# Substitutions in a minibinder against a Streptomyces DUF4258 domain-containing protein

Target, the DUF4258 domain-containing protein: MTAEVLASEVIPPHEDRRIVIGEYEAEELIPELDVTDNADGYDLVAWLRNDQRMADGSIHVVLFVQNYSSQPVTVFVRRKPDEH

Starting binder: SKNYPYVLEITVTPEEIDDVFDIKKQIPNVLIKAPLSLSGDRIRLTVRFKTEEDLAFFLINFRRRRRLR

Predicted complex (target, then binder):
């Protein structure tokens, strides 16, 4: 079974995107994400910002993706399947 | 790739990414790939070079910029 696509974005050359992933309980393990692209993967950088605590104690998770290449890139964000 | 045998792995913060790509612009033939680490804001980059001299140039300049922050 293929993991569900959580988000998809077209990122023009030298641009970035901010993708809201969701909110997680403080005790909950924040999932690893699988980011893939429709090109060669070079000069594409991503990271998570997971330090925003909401008033109810939940963690607000945001993915940042930057395209340092000279071509437009389509990215697909999936939840990485659990492996022990 | 087989044509880029000299490999450097570094871990950077989001603020350091522009410095990495600024240095890349000064070197012919550099490949940069991130295994899109998605559990935080520490970014592991794999930087590949055709020559040992290019790797050394990159590393010296990256460390210099890091010290100046």
């Amino acid at each position: 079974m293929t993991a569900e696509v959580l988000a998809s974005e077209v990122i023009p050359p030298h641009e970035d995107r901010r993708i809201v992933i969701g909110e997680y309980e403080a005790e909950e393990l924040i999932p690893e994400l699988d980011v893939t692209d429709n090109a060669d993967g070079y000069d594409l950088v991503a990271w998570l910002r997971n330090d925003q605590r909401m008033a109810d104690g939940s963690i607000h998770v945001v993915l940042f993706v930057q395209n340092y290449s000279s071509q437009p890139v389509t990215v697909f964000v999936r939840r990485k399947p659990d492996e022990h | 790739s087989k044509n880029y045998p000299y490999v450097l792995e570094i871990t950077v913060t989001p603020e350091e990414i522009d410095d990495v790509f600024d240095i890349k612009k000064q070197i012919p033939n550099v490949l940069i790939k991130a295994p899109l680490s998605l559990s935080g804001d520490r970014i592991r980059l794999t930087v590949r070079f055709k020559t040992e001299e290019d790797l050394a140039f990159f590393l010296i300049n990256f460390r210099r910029r890091r010290r100046l922050r």

All structures and binding effects described here were computed, and none were measured.

## Step 1: I32V+L38I+G40Q

Binder I32, in strand 2, and G40, in the following loop, made backbone hydrogen bonds with target D43 and L48, respectively. Between them, L38 rested against target L33, V35, A46 and L48. With the three substitutions, predicted affinity fell, and the starting design remained the incumbent.

V32 kept its bond, but I38 only grazed the target, and Q40 bonded to target D51 instead of L48. Poorer loop packing and the lost backbone bond were plausible causes.

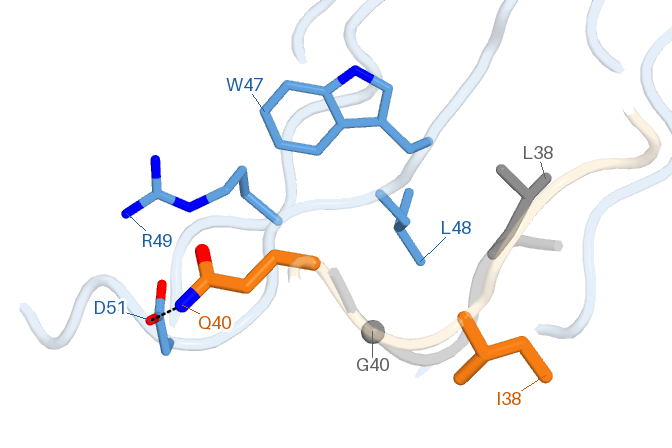
L38I and G40Q near target W47, L48 and D51, with the old binder overlaid on the new pose (old side chains gray, new orange, target blue). Here and below, any dashes link polar atoms that lie close in one sampled model; the text counts only contacts that most of the models share.

## Step 2: I32M+I43V

Binder I32 paired with the backbone of target D43, while I43, in strand 3, lay against target V45 and W47. The pair was predicted to destabilize the complex greatly and was dropped. The variant could not be placed reliably, so no contacts explained the loss.

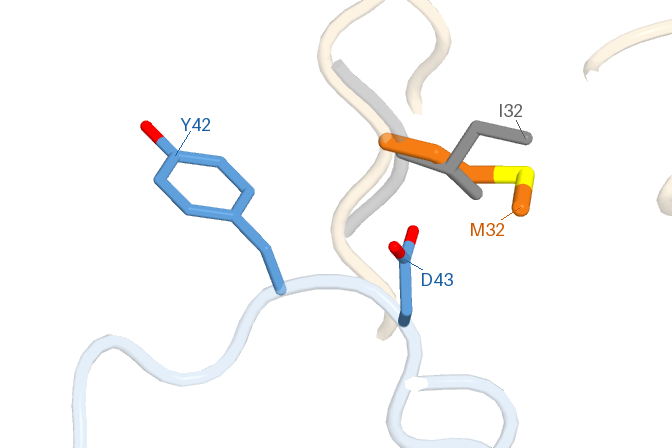
I32M beside target Y42 and D43, overlaid on the incumbent's pose.

## Step 3: A34M+S39N+L45Y

The old residues made only glancing contacts: loop residue A34 with target L44, S39 with target L48 and N50, and strand 3's L45 with target V45. Predicted affinity fell sharply, and the incumbent stayed. No dependable binding mode emerged. All three side chains grew, so crowding was one possibility.

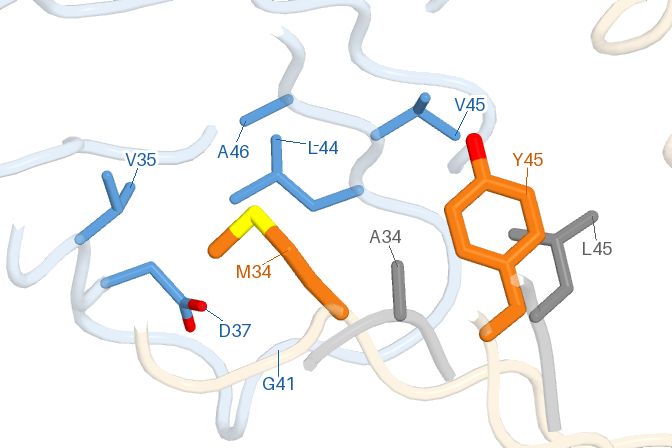
A34M and L45Y with target V35, L44 and V45.

## Step 4: F21M+L38F

Binder F21, in helix 1, touched target D43, V45 and Y68, and L38 occupied the hydrophobic patch around target A46. A large predicted destabilization ruled this variant out. Its position on the target was uncertain, though losing the helix's ring or adding bulk in the loop could have contributed.

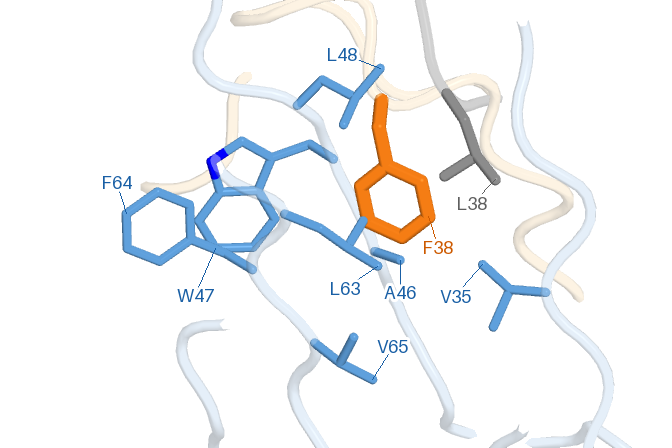
L38F among target V35, A46, L48 and L63, overlaid on the incumbent's pose.

## Step 5: K33Q+I43L

Binder K33, in strand 2, lay along target G41 and Y42, and I43 met target V45 and W47. Predicted affinity dropped steeply, and neither substitution was kept. Without a trustworthy structure, the lost charge and altered branching remained untested explanations.

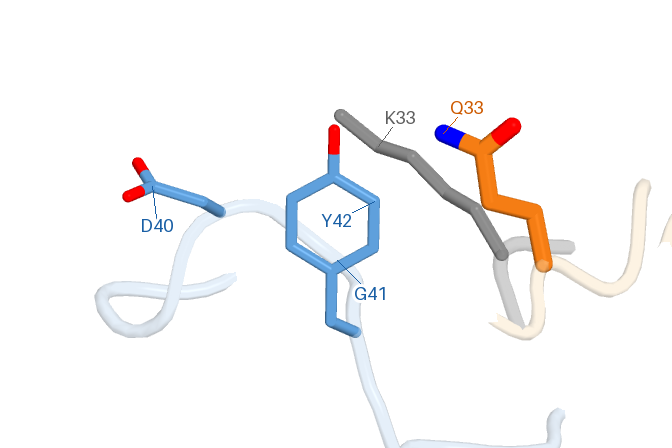
K33Q beside target D40, G41 and Y42.

## Step 6: I17V+F21Y+L38V

In helix 1, I17 contacted target V45, W47 and Y68, and F21 contacted target D43, V45 and Y68. Loop residue L38 covered target L33, V35, A46 and L48. Predicted affinity rose greatly, and this variant became the incumbent.

V17 retained target V45 and Y68. Y21 gained a hydrogen bond to target D43, which lost its salt bridge with binder K24. V38 sat against target A46, W47 and L48 and formed a backbone hydrogen bond with target L33. Valine favors an extended backbone and may have helped the loop pair with that strand, but no substitution was tested alone.

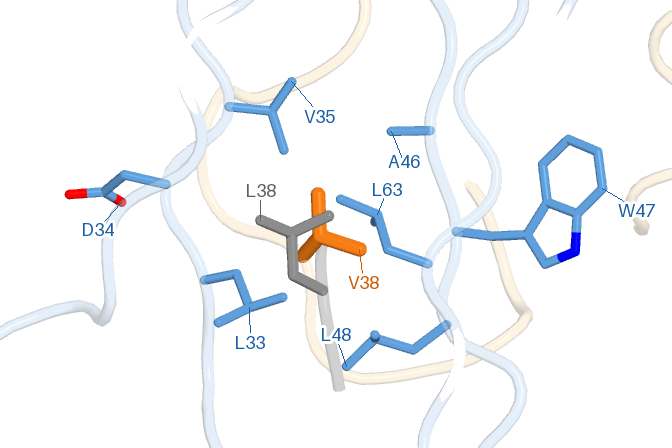
L38V among target L33, A46, W47 and L48.

## Step 7: D18K+V38F

Binder D18, in helix 1, hydrogen-bonded to target Y68, while V38 bonded to target L33 and touched target A46, W47 and L48. The change was predicted to destabilize the complex and was not adopted.

K18 scarcely reached target Y68. F38 kept valine's contacts and added target V35 and L63. The lost hydrogen bond or reversed charge may have outweighed that extra packing.

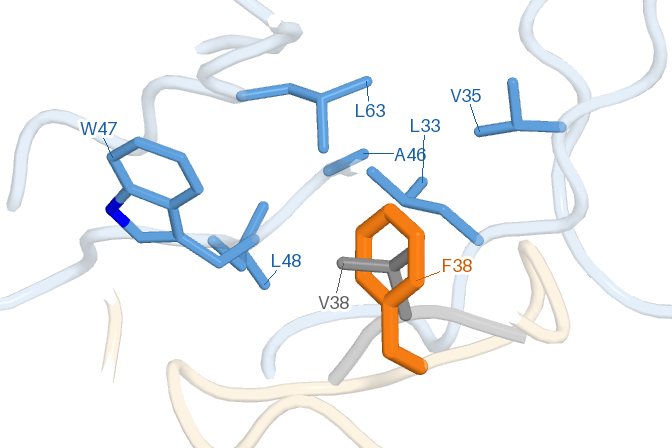
V38F among target L33, V35, L48 and L63.

## Step 8: V38F+G40F+I43Y

Binder V38 and I43 both touched target W47, and G40 lay in the loop between them. Predicted affinity fell heavily, leaving the incumbent in place. No reliable arrangement was found; three added rings may have been too bulky for this surface.

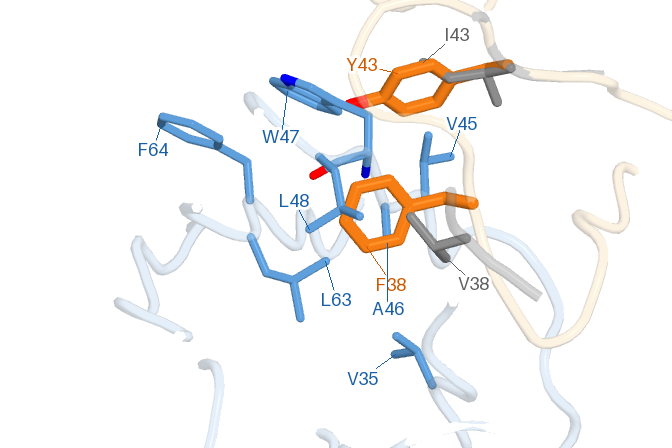
V38F and I43Y near target V45, W47 and L48, overlaid on the incumbent's pose.

## Step 9: D18N+S37L

Binder D18 hydrogen-bonded to target Y68, and loop residue S37 to target K80. The substitutions were predicted to destabilize the complex strongly and were discarded.

N18 kept its bond, whereas L37 settled against target L33 and L48. The loop's pairing shifted: binder L36 lost its backbone bond with target V35, and V38 switched its own from target L33 to L48. Burying the new leucine may have pulled the loop out of register, although losing D18's charge could also have mattered.

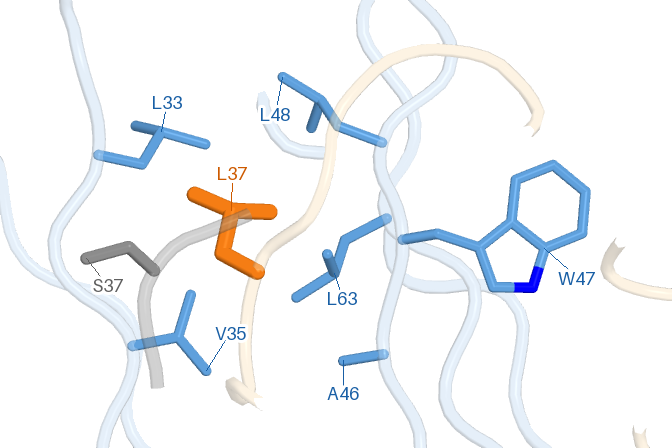
S37L near target L33 and L48, with the old binder overlaid on the new pose.

## Step 10: P14I+I32H

Binder P14, in helix 1, rested on target W47, and I32 paired with target D43. The incumbent stayed, as predicted affinity fell far below it. The modelled complex was too uncertain to show why.

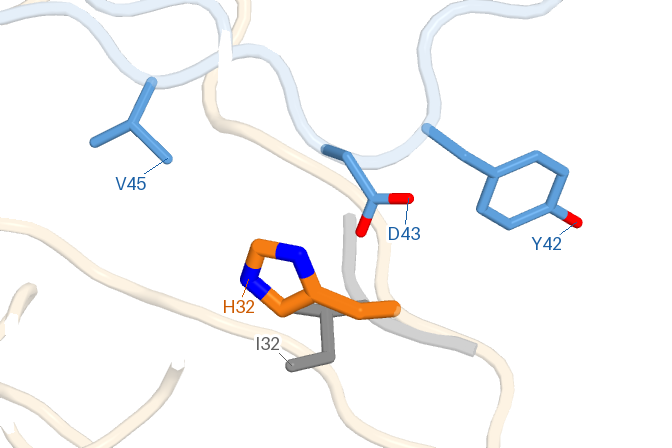
I32H near target Y42, D43 and V45, overlaid on the incumbent's pose.

## Step 11: Y21F+L31A+I43V

Binder Y21 hydrogen-bonded to target D43, strand 2's L31 touched target Y42, and I43 touched target V45 and W47. Predicted affinity was essentially unchanged, and the incumbent was retained.

The smaller A31 and V43 kept the same partners. F21 lost the hydrogen bond but regained target V45, and binder K24 recovered its salt bridge with target D43, perhaps in compensation. The tyrosine hydroxyl therefore seemed unlikely to explain step 6 by itself.

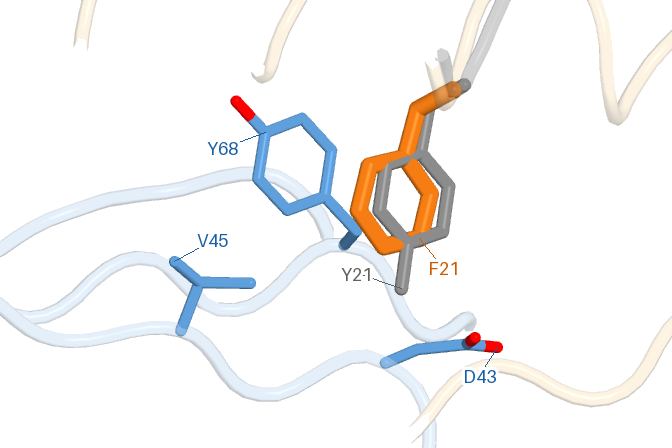
Y21F with target D43, V45 and Y68.

## Step 12: L36K+D41N

In the binder's loop, L36 touched target V35 and paired with its backbone, while D41 made a backbone hydrogen bond with target L48. This combination was predicted to stabilize the complex and was carried forward.

K36 kept the backbone bond and lay against target T36. N41 only brushed target W47 and L48, but binder A34 gained a backbone bond with target G41. Lysine may have suited the more polar surface at the threonine, or the loop may have settled better overall; the two substitutions' effects were not separated.

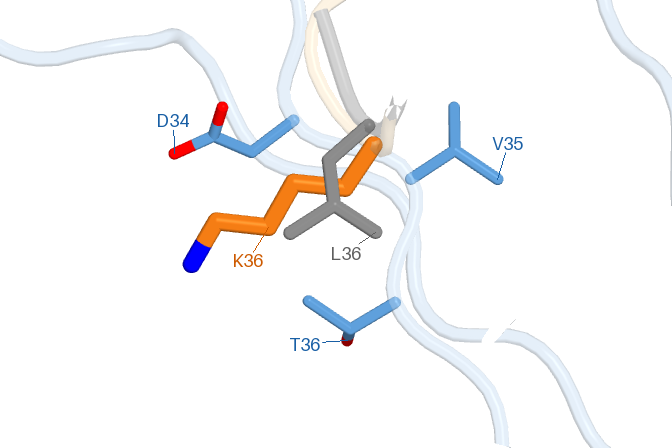
L36K beside target D34, V35 and T36.

## Step 13: V17I+I32L+A34E

Binder V17 touched target V45 and Y68, while I32 and A34 made backbone bonds with target D43 and G41, respectively. Predicted affinity plunged, and the variant was set aside.

Its placement was unresolved. Isoleucine had fitted position 17 originally, so a disturbed strand 2, or a glutamate near the target's acidic loop, seemed likelier causes.

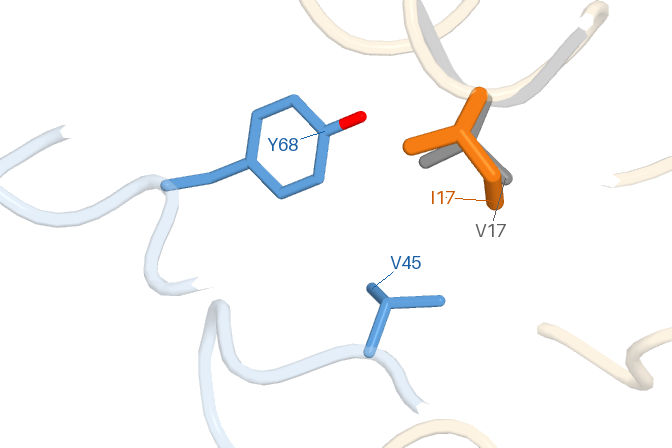
V17I near target V45 and Y68, overlaid on the incumbent's pose.

## Step 14: P14I+K36N

Binder P14 contacted target W47, and K36 paired with target V35 while touching target T36. The incumbent held because predicted affinity fell.

I14 still met target W47. N36 kept its backbone bond but leaned on target V35, and binder A34 lost its bond with target G41. That loss may have contributed, as may the removal of the rigid proline.

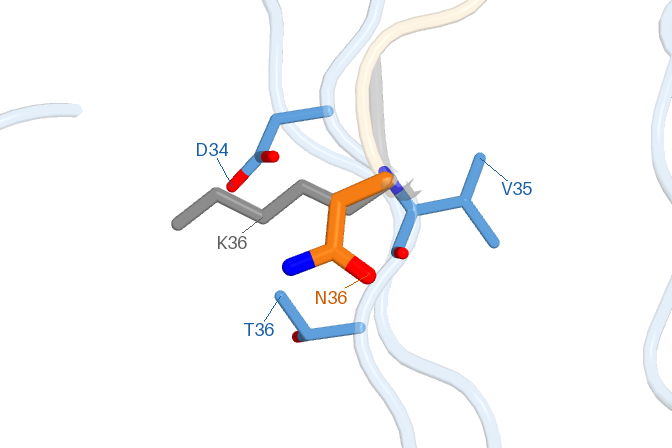
K36N beside target D34, V35 and T36.

## Step 15: K33M+S37F

Binder K33 hydrogen-bonded to the backbone of target D40 and lay along target G41 and Y42; S37 bonded to target E32 and K80. The complex was predicted to be much less stable, and both substitutions were rejected. No credible pose was obtained, but neither nonpolar side chain would be expected to replace those bonds.

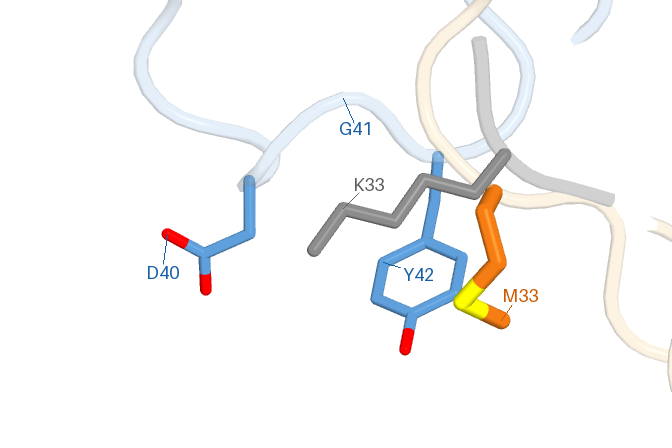
K33M near target D40, G41 and Y42, overlaid on the incumbent's pose.

## Step 16: Y21R+K24I

In helix 1, Y21 bonded to target D43 and touched target Y68, while K24 only skimmed target D43. Predicted affinity fell by a wide margin, so the incumbent stood. The new contacts could not be established; flexible arginine may have been a poor replacement for the ring.

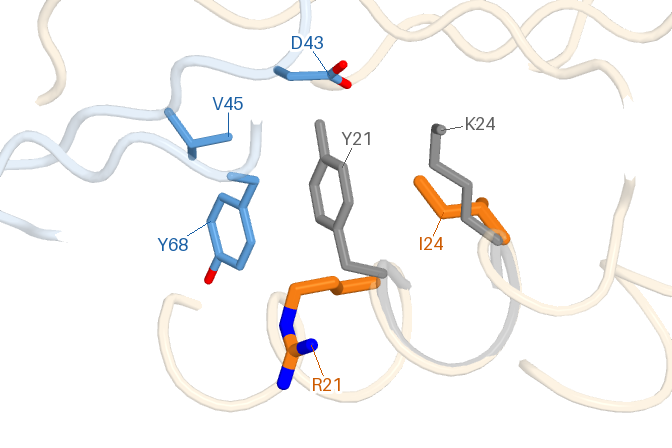
Y21R and K24I near target D43, V45 and Y68, overlaid on the incumbent's pose.

## The resulting design: I17V+F21Y+L36K+V38 from L38V+D41N

The best design combined steps 6 and 12. Its interface was confidently modelled, and its predicted affinity was far above that of the starting binder.

Final binder: SKNYPYVLEITVTPEEVDDVYDIKKQIPNVLIKAPKSVSGNRIRLTVRFKTEEDLAFFLINFRRRRRLR

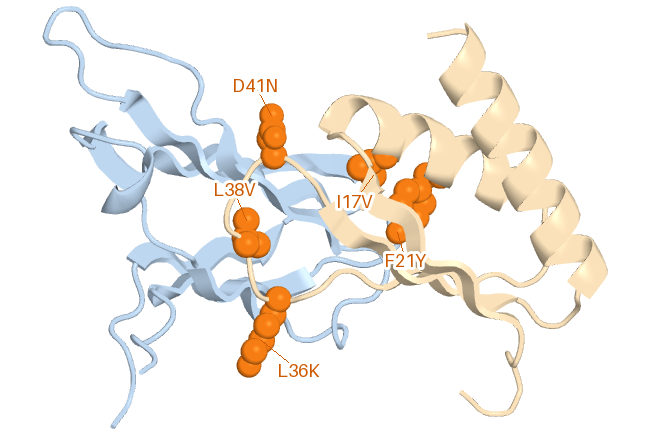
The final complex, with the target pale blue, the binder pale orange and substituted side chains as orange spheres.

## What the predictions favored

The predictions favored backbone pairing, with binder positions 32, 34, 36, 38 and 40 bonded to target D43, G41, V35, L33 and L48, respectively. Along this stretch they favored compact valine at 38, lysine at 36, and hydrogen-bonding side chains at K33 and S37.

Target V45, W47 and Y68 were best covered by binder P14, aliphatic residues at 17 and 43, and an aromatic ring at 21, with D18 supplying a hydrogen bond. Phenylalanine at 21, alanine at 31 and valine at 43 were tolerated together.

The predictions disfavored every variant that replaced binder P14, D18, I32, K33 or G40, removed the ring at 21, enlarged A34, or put a large hydrophobic residue at 37 or phenylalanine at 38. These substitutions always came with others, so they indicated what to avoid without establishing individual costs.